# Reading a nanobody interface with a CheW-like domain-containing protein

The target, a CheW-like domain-containing protein from Nitrospirota: MSLRGRQNSTTRPLQTASFLVVRVGLSYLALPATGVRGVLTSEEAGHEQTVTEAGSVYRQVDLARQLSIVADLSGPEMRTVLYSTGRSQGAMAVEQVVGLIDVEPNECLPLPAQFRGDERNWFGGMMLYQDQLVLILNPSWALGELSSAEAAPRGQVEQSMRATPVTLGESC

The starting binder, a 116-residue nanobody: EVQLVESGGGLVQPGRSLTLSCAASGFTFSNMIMGWYRQAPGKQRELVAAILFLVTNYADSVKGRFTISRDNAKNSIYLQMNSLRPEDTALYYCAAKDLQRNTFYWGQGTQVTVSS

Co-folded model of the target and the binder:
């Protein structure tokens, strides 16, 4: 390592975005990591309607019900993700936290035309992770900030995901 | 200002273990993605392990052999490296990703050499 060849990038902006990938039922979802405020076990989160962490109160959000996805939140891999958009905050139970990843802009794909109407409020895009289709969750919708934050119709998210050609993509 | 100081590198024989430490100062890192990266001569810097709260992520080449951990009270992270191989030889960097500012902070690196 030479002094002239060394790149010191301690304060330079990054070209990637970080995501927390989670699983609810058979669906993989990504949360922008910038809003994550905690990842708790079921014992740490407790069973109350709210979770308090570092002086902030997070209301339980039944994400599976919000998406009308059948989920089993009794397993040992269950986690509660504390999330904030800055305007609102909530605690979202997921069946598994799958990973923490950085993606380049060309690895994020726009939500394709198969996602119509209200679905385009639920998700902001998609990506592939370990050959799985991952939908980028819109936290503002999940936390009830949007006027159309009603729960997804039963089965609609799964049907739309199955119709998506995961082998084709465009940059986010 | 933000400083990251690595320690614990050295020369070891294949199959042995090392623990790397990274002490952070100048920020509270509980809301940052902390991690270890490595760079072998002539290669690009690559992620080894990252941690955010309870969530860890590892490069495939080190899964099952390396363990990242954090101690918020000591403002430190650690990399336990077991079953070391010659291909683990690299300069190991501690890194902190500030998600709000979308920037990295880097340490100076600590050399790990695995050789017979």
């Amino acid at each position: 390592m030479s002094l002239r060849g060394r790149q010191n990038s301690t304060t330079r902006p990054l070209q990637t975005a970080s995501f927390l990938v989670v699983r609810v039922g058979l669906s993989y979802l990504a949360l922008p990591a910038t809003g994550v405020r905690g990842v708790l076990t079921s014992e740490e989160a407790g069973h109350e309607q709210t979770v308090t962490e570092a002086g902030s109160v997070y209301r339980q959000v039944d994400l599976a019900r919000q998406l009308s996805i059948v989920a089993d939140l009794s397993g040992p891999e269950m986690r509660t993700v504390l999330y904030s958009t800055g305007r609102s905050q909530g605690a979202m139970a997921v069946e598994q936290v799958v990973g923490l990843i950085d993606v380049e802009p060309n690895e994020c794909l726009p939500l394709p035309a198969q996602f119509r109407g209200d679905e385009r409020n639920w998700f902001g895009g998609m990506m592939l992770y370990q050959d799985q289709l991952v939908l980028i969750l819109n936290p503002s919708w999940a936390l009830g900030e949007l006027s159309s934050a009603e729960a997804a119709p039963r089965g609609q998210v799964e049907q739309s995901m199955r119709a998506t050609p995961v082998t084709l993509g465009e940059s986010c | 200002e933000v400083q990251l100081v690595e320690s614990g590198g050295g020369l070891v024989q294949p199959g042995r273990s090392l623990t790397l430490s990274c002490a952070a100062s100048g920020f509270t890192f509980s809301n940052m993605i902390m991690g270890w990266y490595r760079q072998a001569p002539g290669k690009q810097r690559e992620l080894v392990a990252a941690i955010l709260f309870l969530v860890t992520n590892y490069a495939d080449s080190v899964k099952g052999r390396f363990t990242i951990s954090r101690d918020n009270a000591k403002n430190s992270i650690y990399l336990q490296m077991n079953s070391l191989r010659p291909e683990d030889t690299a300069l190991y960097y501690c890194a902190a990703k500030d998600l709000q500012r979308n920037t990295f902070y880097w340490g100076q690196g600590t050399q790990v050499t695995v050789s017979s």

In the starting model, the binder's CDR2 lay against a largely hydrophobic surface formed by target L20, V36 to V39, V97, G99 and L100, and CDR1 also reached target L100. CDR3 met target A33 and T34 on a helix, paired its K97 with target D102, and ran beside target T11 and L14 near the N-terminus. Numbering is sequential along each chain and follows no antibody scheme.

However plausible they seem, all the structures and binding effects here were computed, and none was measured. Each candidate was compared with the parent sequence, meaning the best design up to that point.

## CDR2 and the hydrophobic strands

The first candidate carried V55W, and between it and the parent sequence, the better predicted binder by far was the parent. Binder V55 had nestled among target L20, V39, V97, G99 and L100. With tryptophan, the complex could not be modelled reliably, probably because the large indole ring did not fit a space that suited valine.

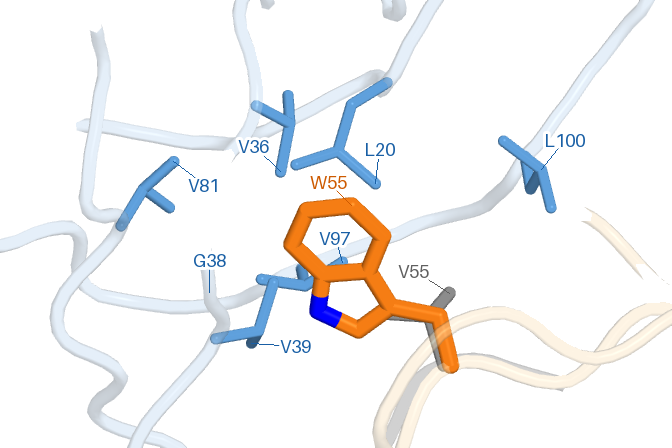
V55W laid onto the parent's pose, with the old side chain in gray, the new one in orange, and target residues including L20, V39, V97 and L100 in blue. Only one of the repeated predictions is pictured each time, with dashes for its possible hydrogen bonds; the text follows the consensus of the predictions, so the two can differ.

## CDR3 beside the target helix

The edit Q100Y lowered predicted affinity. Binder Q100 had only grazed target T34 and R37, and the tyrosine variant had no dependable binding pose. Such light contacts did not explain the loss, although a rigid ring may have been harder to accommodate than a flexible amide.

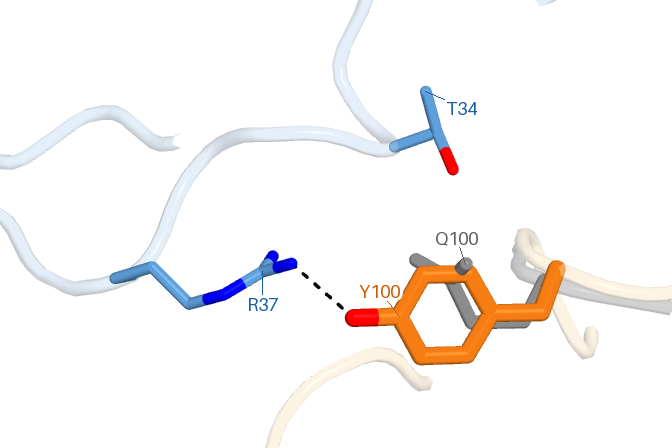
Q100Y beside target T34 and R37.

As for L99Q, it left predicted affinity about where it was. Binder L99 had rested on target A33 and T34. Glutamine lay against A17, S18 and T34 instead, hydrogen bonding to the side chain and backbone of S18. The pose shifted: binder L52 reached target V36 and binder K97 bonded to the backbone of target T16, while binder L54 lost target V39. Gains and losses apparently cancelled, and the parent sequence kept leucine.

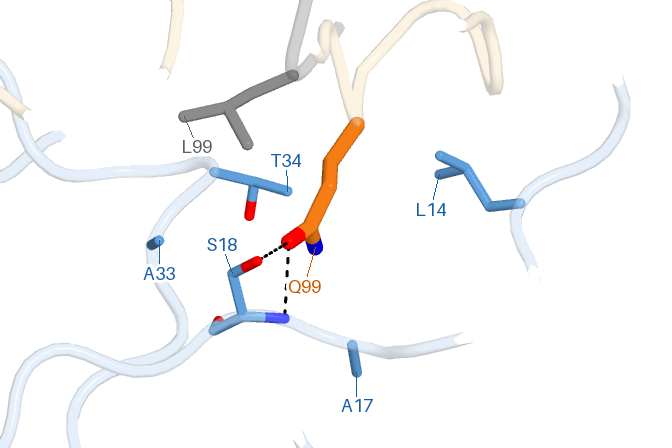
L99Q with target A17, S18, A33 and T34.

With Q100R, the binder ranked far below the parent sequence in predicted binding. Glutamine's slight contact with target T34 and R37 gave way to an uncertain pose. Repulsion from target R37 was a plausible contributor, but uncharged tyrosine had also fared worse, so size may have mattered too.

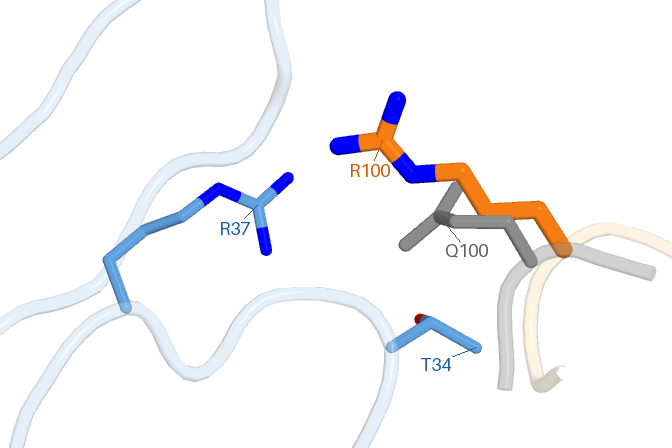
Q100R beside target T34 and R37.

L99I was predicted to be strongly detrimental to binding. Leucine had leaned on target A33 and T34, whereas its isomer yielded no trustworthy complex. Isoleucine branches at the beta carbon, next to the backbone, and neither leucine nor the tolerated glutamine does. This suggested that shape mattered more than hydrophobicity here.

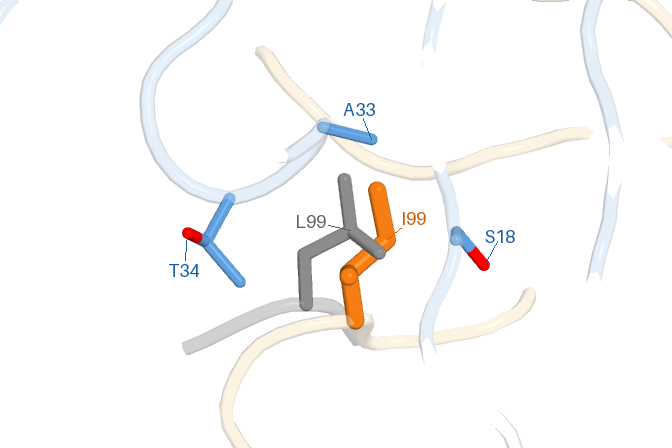
L99I with target S18, A33 and T34.

## CDR3 along the N-terminal segment

Of the T103P candidate and the parent sequence, the parent was much the better binder in the prediction. Binder T103 had touched target T11, and with proline the binder could not be placed with confidence. Proline restricts the backbone and lacks an amide hydrogen, so it may have kept CDR3 from lying along this segment.

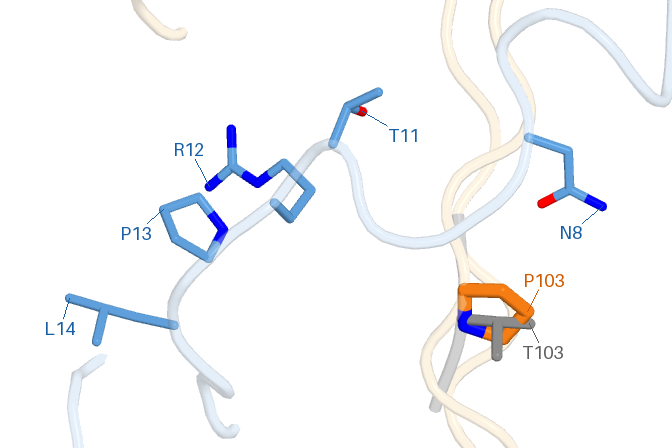
T103P near target T11, R12, P13 and L14.

The edit T103M raised predicted affinity. Methionine kept threonine's contact with target T11 and extended to R12. The pose shifted, and binder F104 now lay against target R12 and formed a backbone-to-backbone hydrogen bond with it, while binder L52 gained target V36. A long, flexible side chain seemed to help the two main chains pair as neighbouring strands do. T103M was carried into the parent sequence.

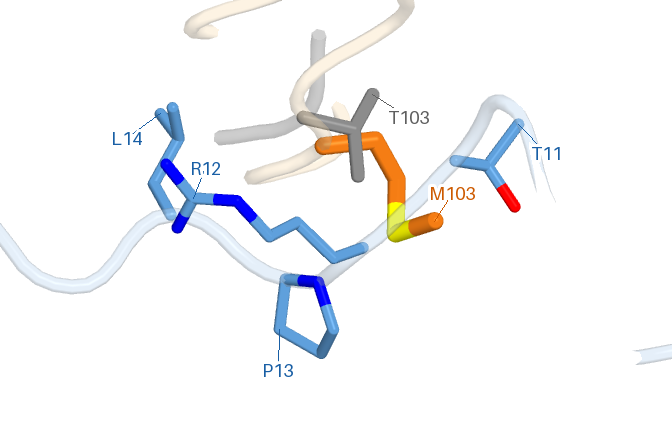
T103M near target T11, R12, P13 and L14.

## The aliphatic contacts of the three CDRs

V55W, now tested alongside M103, sharply weakened predicted affinity. In this parent, binder V55 sat against target L20, V39, V97 and G99, and tryptophan again left the pose unresolved. The change in CDR3 had apparently made no extra room beneath CDR2.

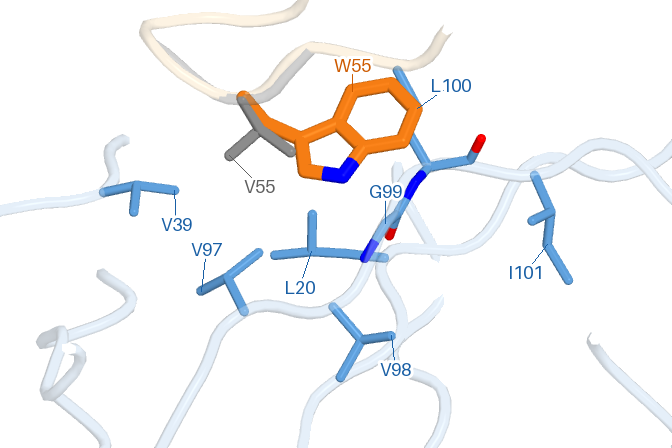
V55W laid onto the parent's pose, among target L20, V39, V97, G99 and L100.

With I33L, the candidate fell far below the parent sequence as a predicted binder. Binder I33, in CDR1, had pressed against target L100, but no reliable arrangement emerged with leucine. Since the two residues match in size and are similarly hydrophobic, the position of the branch was the likely cause.

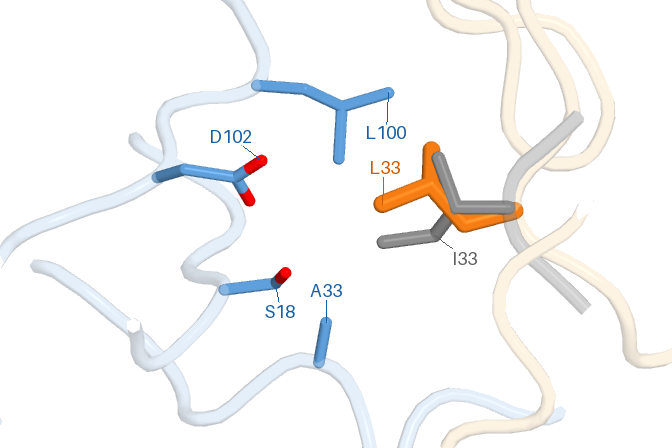
I33L with target S18, A33, L100 and D102.

L99I, repeated on the M103 parent, was expected to be very harmful to binding. Leucine's contacts with target A33 and T34 were again replaced by an uncertain pose. The predictions thus preferred isoleucine at binder position 33 and leucine at 99: whether a swap was conservative depended on its surroundings.

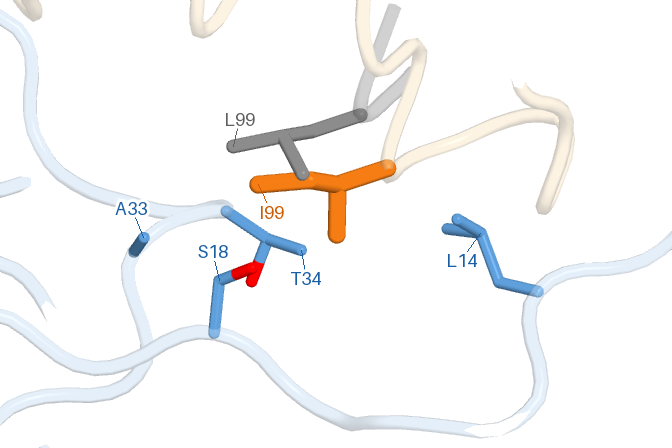
L99I with target L14, S18, A33 and T34.

## CDR3 around target R12

Between the parent sequence and the M103F candidate, the better predicted binder was the parent. Methionine had lain across target T11 and R12, while phenylalanine only brushed R12. Packing was also lost between binder F104 and target R12, and between binder W106 and target T10. The stiff ring probably could not follow the surface as methionine did.

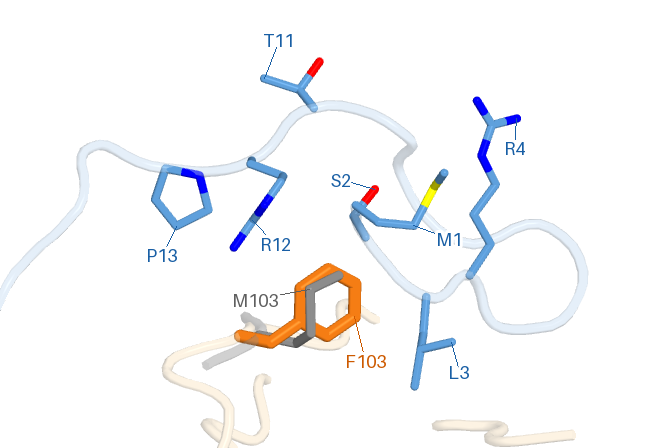
M103F with target T11, R12 and P13, and the target's N-terminal residues M1 to R4.

The effect of F104S was to increase predicted affinity. Phenylalanine had covered target R12 and L14. Serine gave up that packing, kept the main-chain pairing with R12, and added a hydrogen bond to the R12 backbone. Binder M103 now reached target P13, and binder W106 settled against target R12.

A small polar residue may have let the chains fit more closely, enough to outweigh the new proximity of binder R45 to the like-charged target R12. F104S joined T103M in the parent sequence.

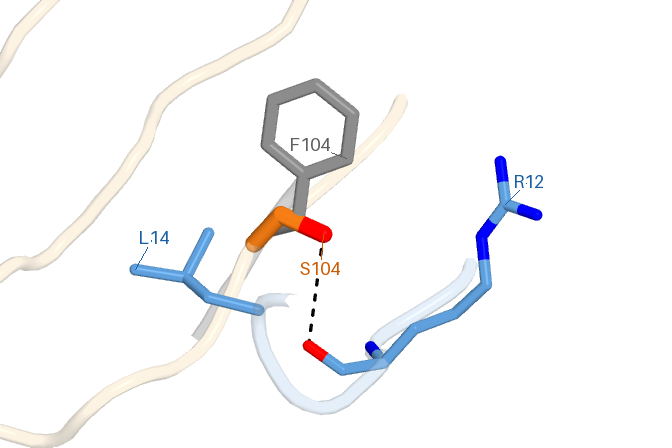
F104S beside target R12 and L14.

## CDR2 around target V39

L54S improved modelled affinity for the target. Binder L54 had made a nonpolar contact with target V39, whereas serine hydrogen bonded to that residue's backbone. Even a hydrophobic residue in a strand can offer polar main-chain groups, and a short hydroxyl side chain appeared to be the better partner here. The parent sequence took on L54S as well.

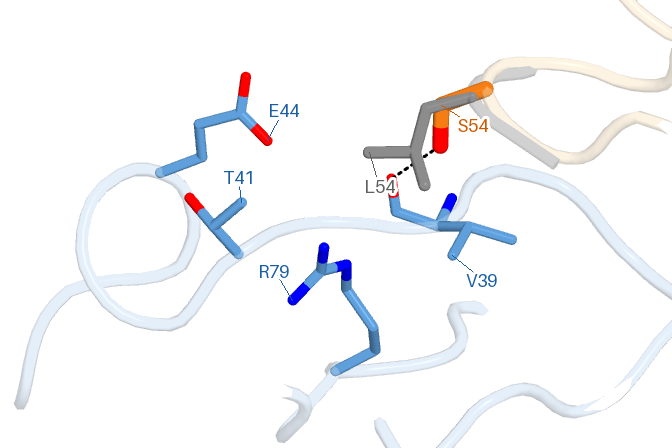
L54S with target V39, T41, E44 and R79.

With V55M, the binder was predicted to rank far below the parent sequence. Methionine touched target L20, V39 and V97 just as valine had, so the contacts alone did not account for the drop. Taken with the tryptophan candidates, the result suggested a site suited to a compact side chain, where a longer one could reach the same neighbours yet fit poorly.

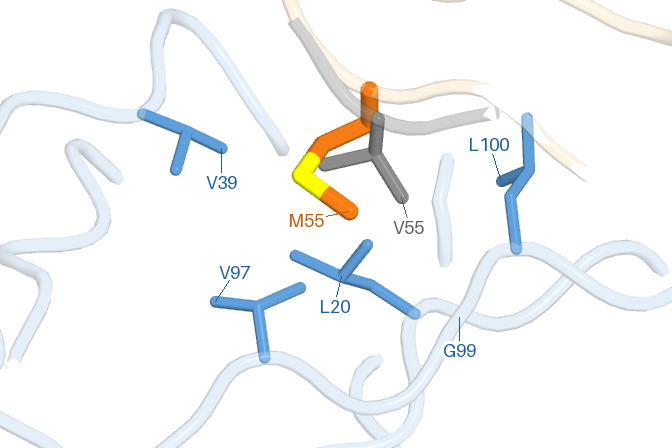
V55M among target L20, V39, V97, G99 and L100.

## CDR3 between target R12 and L14

Relative to the parent sequence, S104R was computed to be unfavorable for binding. Arginine lay against target L14 but lost the hydrogen bonds that serine had made to the backbone of target R12. Binder W106 also left target R12, and relief of the like-charge approach by binder R45 did not compensate. Both arginine and phenylalanine reached target L14 and ranked below serine, which suggested that a close fit to the backbone was worth more.

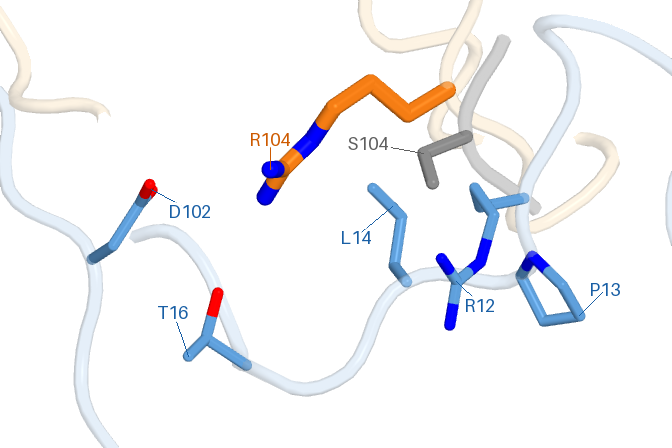
S104R near target R12, P13, L14, T16 and D102.

## CDR2 between target V36 and L100

Of the L52K candidate and the parent sequence, the parent was by a wide margin the stronger predicted binder. Binder L52 had bridged target V36 and L100. Lysine kept only V36, although binder V55 gained target G99 and L100. The likely costs were the broken bridge and a charge placed in nonpolar surroundings.

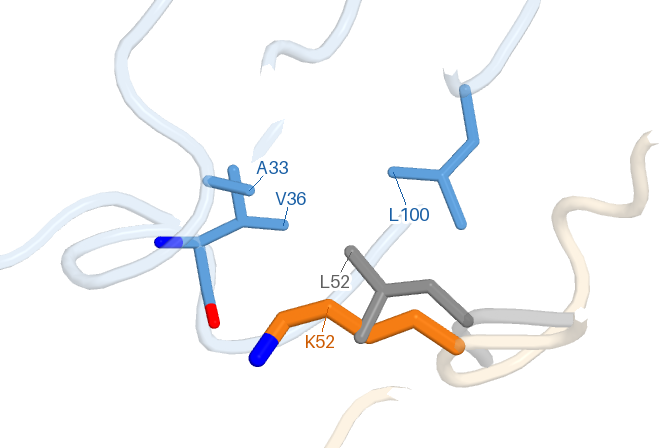
L52K with target A33, V36 and L100.

The edit L52P greatly reduced predicted affinity. Where leucine had spanned target V36 and L100, proline gave no credible pose. Its short ring probably could not cover that distance, and it may also have distorted the CDR2 backbone.

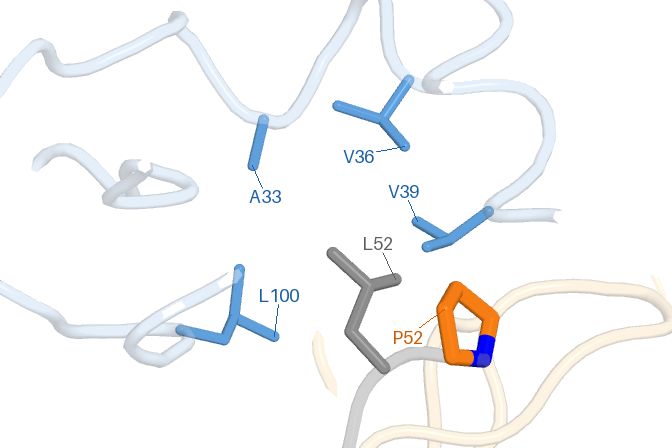
L52P with target A33, V36, V39 and L100.

## The whole interface

The best design in the series carried L54S, T103M and F104S, and its predicted binding ranked far above that of the start.

Its sequence: EVQLVESGGGLVQPGRSLTLSCAASGFTFSNMIMGWYRQAPGKQRELVAAILFSVTNYADSVKGRFTISRDNAKNSIYLQMNSLRPEDTALYYCAAKDLQRNMSYWGQGTQVTVSS

In its confidently modelled interface, binder N102, S104 and W106 paired main chain to main chain with target L14, R12 and T10, respectively. Binder Q100 hydrogen bonded to target T34, and the binder's framework residues L4 and Q108 extended the contact over target Q7 to S9.

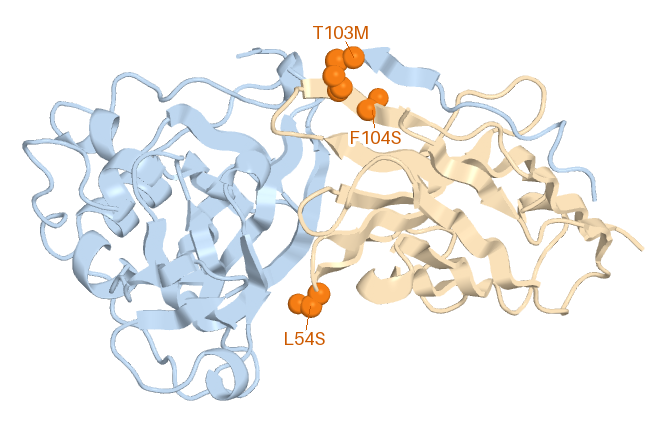
The final complex, with the target in pale blue, the binder in pale orange, and the side chains that differ from the start as orange spheres.

On the target's hydrophobic surface, the predictions favored closely fitted aliphatic residues: binder I33 against target L100, binder L52 between target V36 and L100, and a compact V55 against target L20, V39 and V97. Beside the helix, they accepted leucine or glutamine at binder position 99 and preferred glutamine at 100. The salt bridge from binder K97 to target D102 persisted, but no edit tested it.

Where the target offered backbone, at V39 and R12, the predictions favored a small hydrogen-bonding serine at binder positions 54 and 104, with a flexible methionine at 103 lying along target T11 to P13. In the binder, they argued against larger residues at 55, lysine at 52, proline at 52 or 103, aromatic rings at 100 or 103, arginine at 100 or 104, and exchanging leucine and isoleucine at 33 or 99.